# Swapping side chains on a minibinder for UPF0102 protein A3I72_08485

The target is UPF0102 protein A3I72_08485, from the Nitrospinae/Tectomicrobia group.

Target sequence: MAREPARSGGARGEEAAGRHLEKCGYRILVRNYRGPRYEVDIVAEEKGVLAFVEVKTRRPGEDESGLLAVGPAKQHRIRRAAEHYLLTHPEARSAFCRFDVVIVEAGPGGEARPLRLLRDAFR

Starting binder: GLTGEQKKKIEELIKQIGDRKVAKEAAKELIEFFKNVEPSEEVRQKVLKEIAKLGKKYAGKLTEEEIEAFLDINDILYDAKLSDYEALQ

Folding the sequences together gives this model.
Amino acid sequence: MAREPARSGGARGEEAAGRHLEKCGYRILVRNYRGPRYEVDIVAEEKGVLAFVEVKTRRPGEDESGLLAVGPAKQHRIRRAAEHYLLTHPEARSAFCRFDVVIVEAGPGGEARPLRLLRDAFR
Amino acid sequence: GLTGEQKKKIEELIKQIGDRKVAKEAAKELIEFFKNVEPSEEVRQKVLKEIAKLGKKYAGKLTEEEIEAFLDINDILYDAKLSDYEALQ
Repeated sequence: MAREPARSGGARGEEAAGRHLEKCGYRILVRNYRGPRYEVDIVAEEKGVLAFVEVKTRRPGEDESGLLAVGPAKQHRIRRAAEHYLLTHPEARSAFCRFDVVIVEAGPGGEARPLRLLRDAFR
Repeated sequence: GLTGEQKKKIEELIKQIGDRKVAKEAAKELIEFFKNVEPSEEVRQKVLKEIAKLGKKYAGKLTEEEIEAFLDINDILYDAKLSDYEALQ
């Protein structure tokens, strides 16, 4: 069985990111929060802060520093997801919001390992 | 800037954002207004505050059309910030 490329292994990466976030004290609220004009991989809560988390998958040998940057178009879709979440979830109404990035690395056997969590990656 | 009539209209529209019966249409009118006039930081915060109030009161009850209107005006308000950020780079 051929190993999955990083983009076709996204579900494994998002599961690994979620487990890592939980180990870091995050509580996962929603995964794959998306609609026609908004999207974010994970919505989570950390010590009263509502975190909207983008998961990036690094290929072996790829420089992770470029992965920490989320392009303007993606930032817009994630921000729309955050606003949609706030308008539809009253329990989140008083939380400060933060946008985080998790980088996972695709392993040789198709496993995903958390590599880095960057809190407050963009505003 | 803004004429006295324009300022008065903006303040009325901001108040209407807080009234669900007309909030969707008020948001659309503000979007049209802001196509040609940059909102001040004060106006931006007032609009965001009213949207947050409505979202808190009617969470889970807003229609997709109401939500889309609020997301669209928020995009306008964010684009003003992004434009300022890009000008600094």

All structures and binding outcomes here are computed predictions, not laboratory measurements.

## E68F

What happens when the binder's Glu68, on helix 4, becomes phenylalanine?

Result: Predicted binding is far weaker than for the starting design. Glu68 forms salt bridges with the target's Arg37 and Arg80, whereas the mutant has no reliable predicted position on the target. An uncharged ring cannot form those bridges, which probably explains the loss.

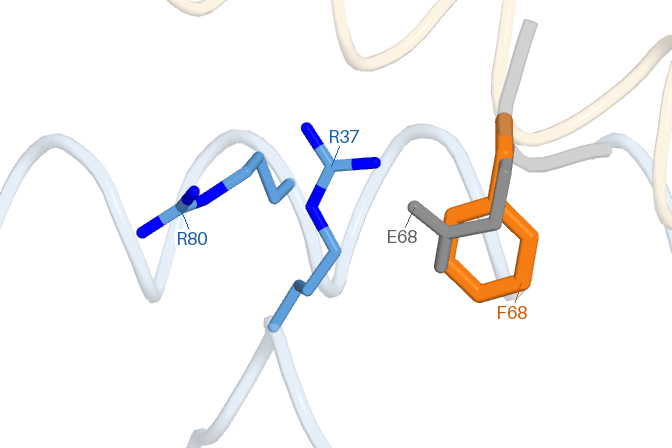
E68F, with the old side chain in gray, the new one in orange, and the target's Arg37 and Arg80 in blue. Each close-up shows one of several predicted models, with close polar atoms joined by dashes; the description keeps to bonds found in a majority of the models.

## I51M

How does methionine fare in place of Ile51, on the binder's helix 3?

Result: The mutant outperforms the start in silico and becomes the best design so far. Ile51 only grazes the target's Leu87, and Met51 has no consistent target contact. The binder shifts, however, and its Ala59 now rests against Leu87. Trading a branched side chain for a flexible one may let it settle differently. I51M carries forward.

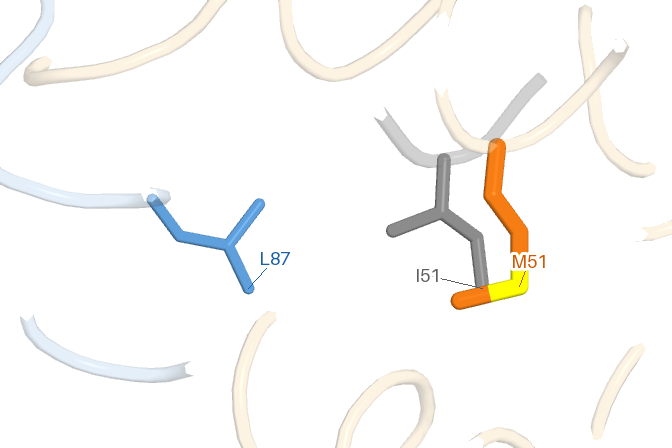
I51M beside the target's Leu87.

## K21E

What does reversing the charge of the binder's Lys21, on helix 2, do?

Result: Predicted binding is much weaker than with I51M alone. Lys21 makes no lasting contact with the target, yet the mutant cannot be placed with confidence. The contacts do not explain this.

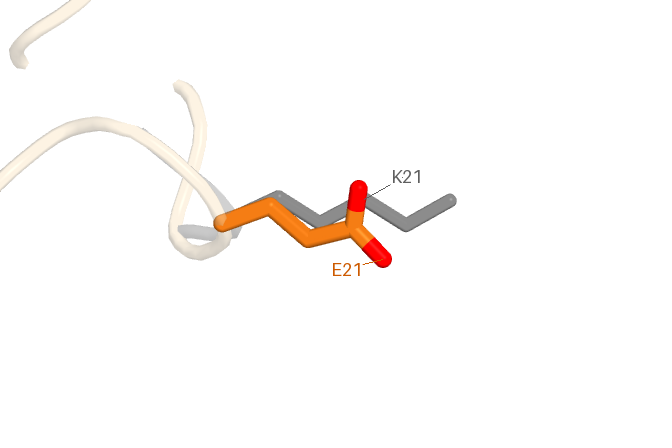
K21E, overlaid on the earlier design's pose.

## A69I

What if the binder's Ala69, on helix 4, grows into isoleucine?

Result: The mutant underperforms the best design so far by a wide margin in silico. Neither side chain steadily touches the target, but the binder moves. Its Asp75 gains a salt bridge to the target's Arg37, while its Ala59, Leu71 and Asp72 lose contact with the target's Leu87, His84 and Arg80, respectively. The added bulk seems to act indirectly, by changing how the binder sits.

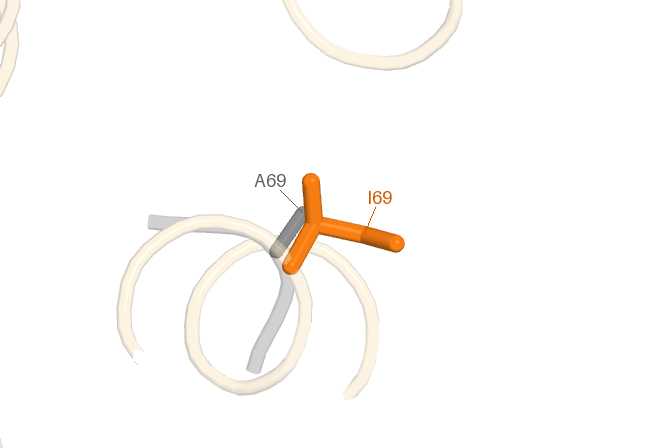
A69I, with no target residue close enough to show.

## A59E

How does glutamate do at Ala59, in a loop of the binder?

Result: Predicted binding is far weaker. Ala59 nestles against the target's Leu87 and Pro90, and the swap leaves no dependable model of the complex. Both neighbors are nonpolar, so a longer, charged side chain probably finds little room and nothing to offset its charge.

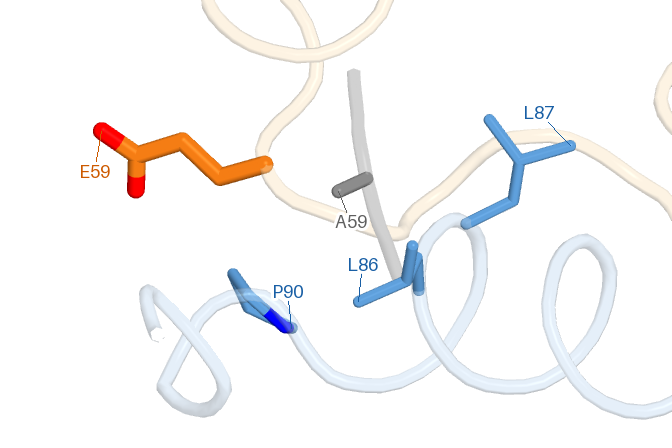
A59E overlaid on the earlier pose, with the target's Leu86, Leu87 and Pro90.

## L71D

What comes of putting aspartate at Leu71, on the binder's helix 4?

Result: The mutant heavily underperforms in silico. Leu71 lies against the target's Arg80, Glu83 and His84, but with aspartate the binder's placement is uncertain. Although an acid could pair with Arg80, it offers less nonpolar surface and may be repelled by Glu83.

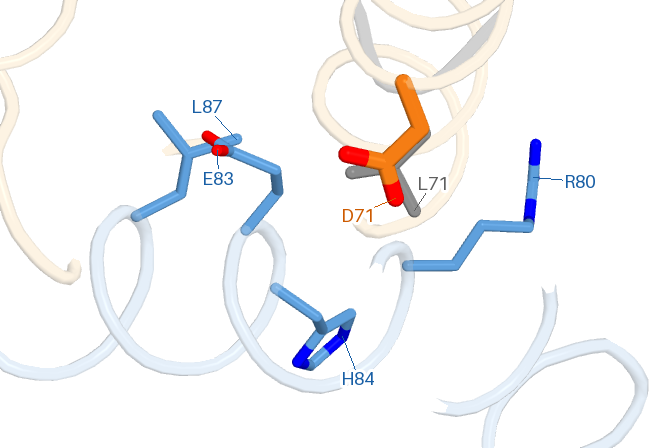
L71D overlaid on the earlier pose, among the target's Arg80, Glu83, His84 and Leu87.

## E68K

What if the binder's Glu68 becomes lysine?

Result: Predicted binding is much weaker. Where glutamate pairs with the target's Arg37 and Arg80, lysine would bring a positive charge up to positive partners, and no clear binding mode emerges. Together with E68F, this suggests that the negative charge matters.

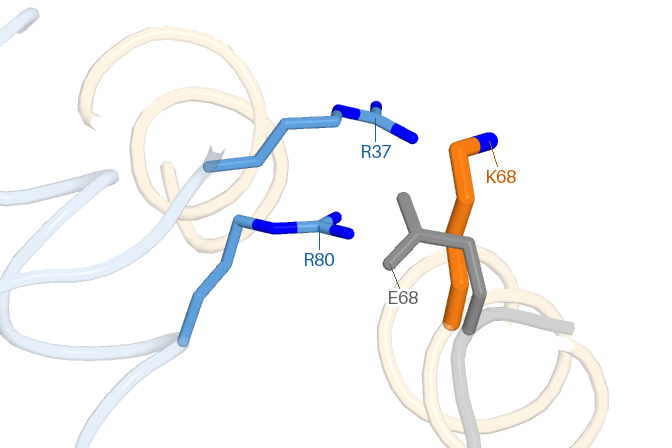
E68K overlaid on the earlier pose, beside the target's Arg37 and Arg80.

## E66D

What does shortening the binder's Glu66, on helix 4, to aspartate do?

Result: Predicted binding is far stronger, making I51M/E66D the best design so far and the new basis for comparison. Neither acid holds a contact with the target, but the binder repositions. Its Arg44 now hydrogen-bonds to the backbone of the target's Arg123 and lies against the target's Arg79, despite their like charges.

In exchange, the target's Leu87 loses its packing with binder Ala59 and its backbone hydrogen bond with binder Gly60, and binder Leu71 leaves the target's Glu83. The gain may come from this new seating, though the contacts do not reveal why a shorter acid brings it about.

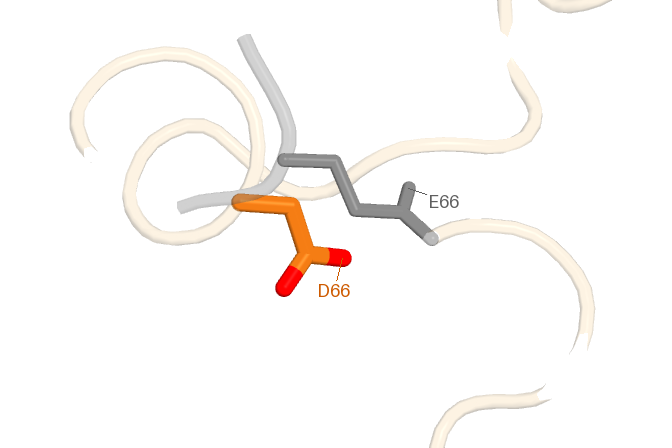
E66D, with no target residue near enough to draw.

## G4E

How does glutamate fare at Gly4, on the binder's helix 1?

Result: The mutant greatly underperforms I51M/E66D in silico. Position 4 has no steady partner on the target before or after. Elsewhere, binder Arg44 loses its hydrogen bond and packing with the target's Arg123, and binder Ile67 parts from the target's His84. Those losses may account for the drop, but their link to the swap is unclear.

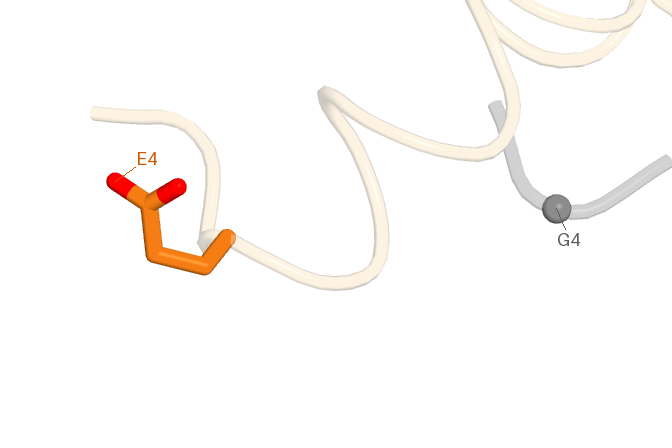
G4E, with the old binder overlaid on the new pose.

## Q45F

What happens when the binder's Gln45, on helix 3, becomes phenylalanine?

Result: Predicted binding weakens sharply. Gln45 leans on the target's Phe96 and hydrogen-bonds to the backbone of its Cys97, while the mutant yields no trustworthy complex. Phenylalanine might stack with Phe96, but its side chain cannot make that hydrogen bond and may be too bulky.

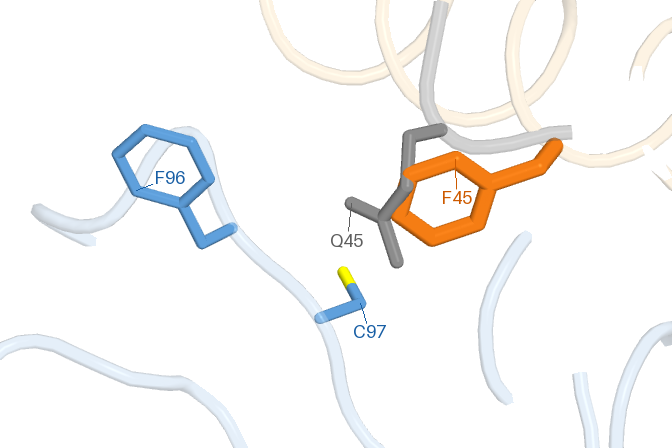
Q45F beside the target's Phe96 and Cys97.

## D79E

What if the binder's Asp79, on helix 4, is lengthened to glutamate?

Result: In silico, the mutant underperforms by a large margin. Asp79 has no persistent target contact and the swap keeps its charge, yet the binder's position becomes uncertain. The contacts offer no explanation.

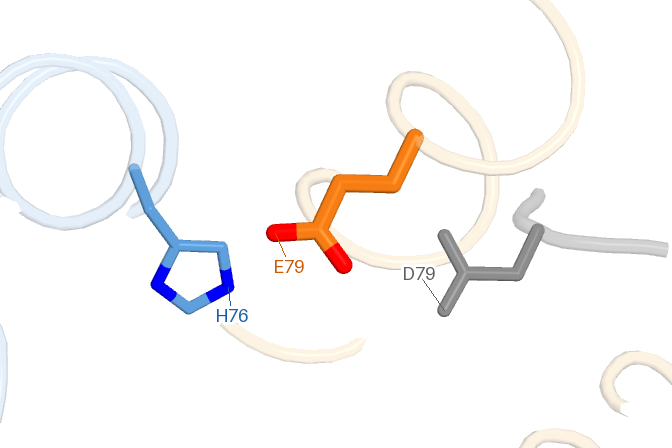
D79E overlaid on the earlier pose, near the target's His76.

## F34Y

What does adding a hydroxyl to the binder's Phe34, on helix 2, do?

Result: Predicted binding is essentially unchanged. Neither ring consistently reaches the target, which fits a neutral outcome. The best design so far keeps Phe34.

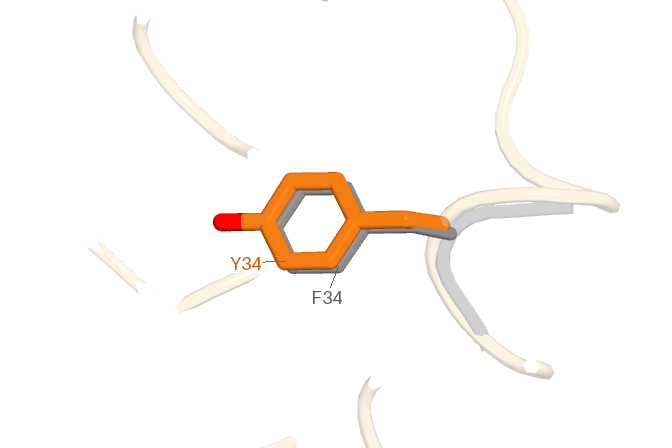
F34Y, with no target residue within drawing range.

## E38P

How does proline do at Glu38, in a loop of the binder?

Result: The swap makes predicted binding far weaker. Glu38 does not steadily engage the target, so contacts cannot explain why the mutant lacks a convincing pose. Proline restricts the backbone and might distort the loop.

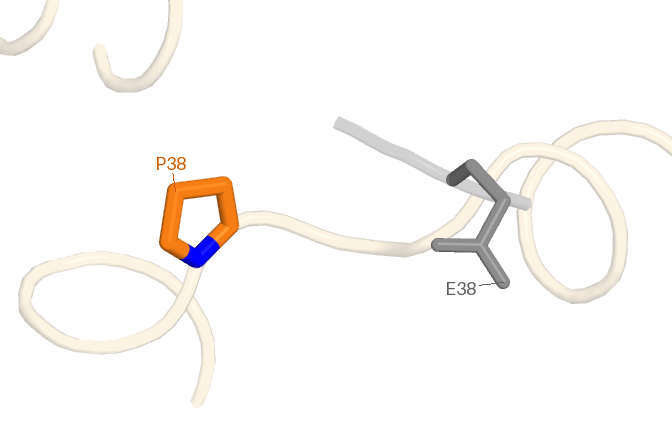
E38P, overlaid on the earlier design's pose.

## L71Y

What if the binder's Leu71 becomes tyrosine?

Result: The mutant strongly underperforms in silico. In the best design so far, Leu71 sits against the target's Arg80 and His84. With tyrosine, no reliable arrangement appears. Since a small acid and a large aromatic both fare poorly, the site probably suits a nonpolar side chain of leucine's size.

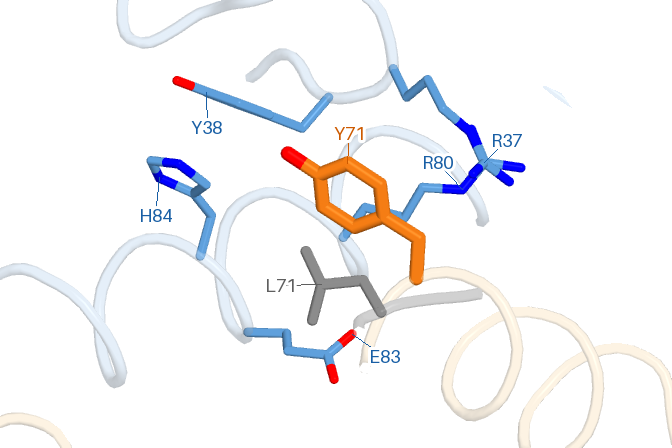
L71Y among the target's Arg37, Tyr38, Arg80, Glu83 and His84.

## M51A

What comes of trimming the binder's Met51 to alanine?

Result: Predicted binding is much weaker. Although Met51 had no consistent contact when introduced, in the I51M/E66D design it presses against the target's Glu83 and Leu86. The mutant cannot be confidently placed, probably because alanine is too short to fill that space.

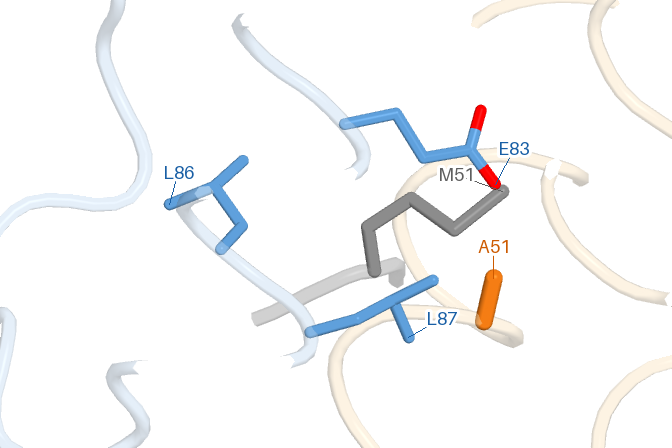
M51A beside the target's Glu83, Leu86 and Leu87.

## E68M

How does methionine fare at the binder's Glu68?

Result: It underperforms severely in silico. Glu68 bridges to the target's Arg37 and Arg80, and its backbone now also hydrogen-bonds to Arg80. Methionine has similar reach but no charge, and leaves the complex poorly defined. Phenylalanine, lysine and methionine all remove the carboxylate, the likeliest common cause.

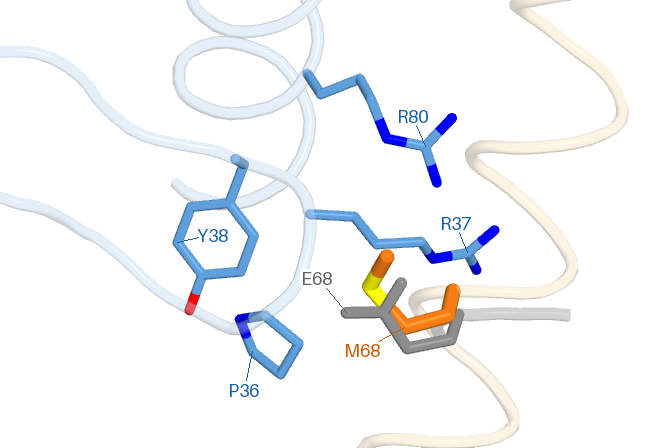
E68M with the target's Pro36, Arg37, Tyr38 and Arg80.

## L54M

What happens when the binder's Leu54, on helix 3, becomes methionine?

Result: Predicted binding is far weaker. Leu54 merely brushes the target's Leu87, yet the mutant has no dependable pose. So slight a contact does not explain so large a change.

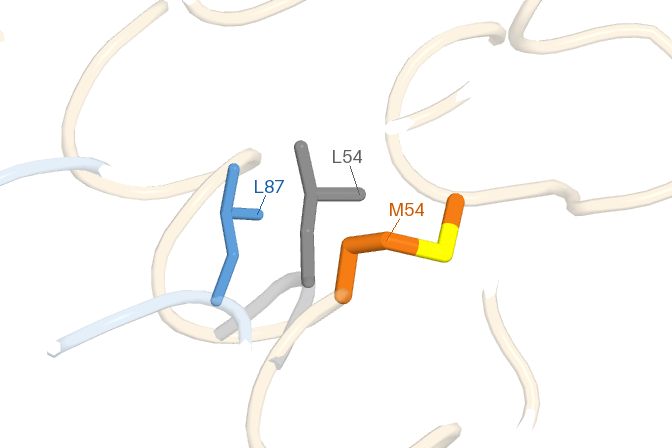
L54M near the target's Leu87.

## I67R

What does arginine do in place of Ile67, on the binder's helix 4?

Result: The mutant greatly underperforms in silico. Ile67 tucks against the target's His84 and Leu87, and with arginine the binder's placement is unresolved. A long, charged side chain is probably a poor match for this largely nonpolar contact.

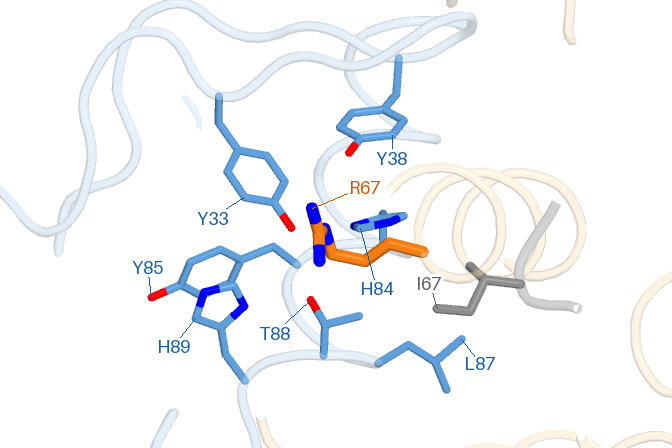
I67R overlaid on the earlier pose, with target residues including His84, Tyr85, Leu87 and Thr88.

## The final design: I51M/E66D

The best design overall carries I51M/E66D. Its predicted binding is far stronger than that of the start, and its interface is modelled with confidence.

Final binder: GLTGEQKKKIEELIKQIGDRKVAKEAAKELIEFFKNVEPSEEVRQKVLKEMAKLGKKYAGKLTEEDIEAFLDINDILYDAKLSDYEALQ

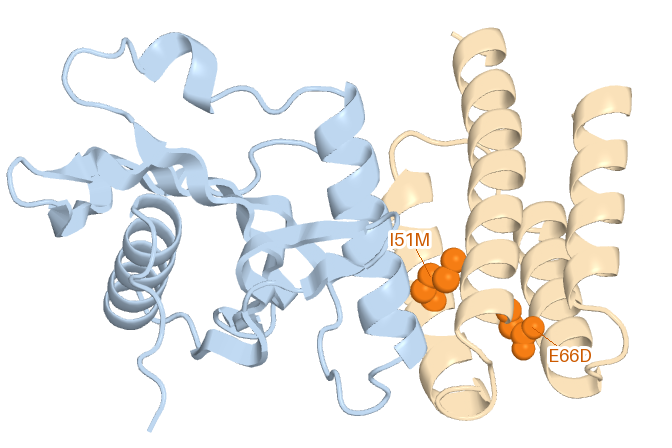
The final complex, with the target in pale blue, the binder in pale orange, and the I51M/E66D side chains as orange spheres.

## What this target wants from a binder

The predictions favor acids facing the target's Arg37 and Arg80. On the binder's helix 4, Glu68 and Asp72 pair with both, and Asp75 pairs with Arg80. Nearby, binder Glu64 and Asn74 hydrogen-bond to the target's His84 and Glu83, respectively. Of these binder positions, only 68 was varied.

They also favor well-fitted nonpolar side chains along the target's helix: binder Ile67 and Leu71 against His84, Ile67 and Phe70 against Leu87, and Leu48, Met51 and Ala52 against Leu86. The binder's small Ala59 fits beside the target's Thr88 and Pro90.

Polar side chains on the binder's helix 3 reach the target's backbone, with Arg44 hydrogen-bonding to Arg123, Gln45 to Cys97, and Lys56 to Pro90.

In the binder, the predictions argue against removing the acid at 68, adding charge at 59, 67 or 71, placing an aromatic ring at 45 or 71, and shrinking 51 to alanine. Positions without direct contacts deserve care too, since even a conservative swap there can move predicted binding a long way in either direction.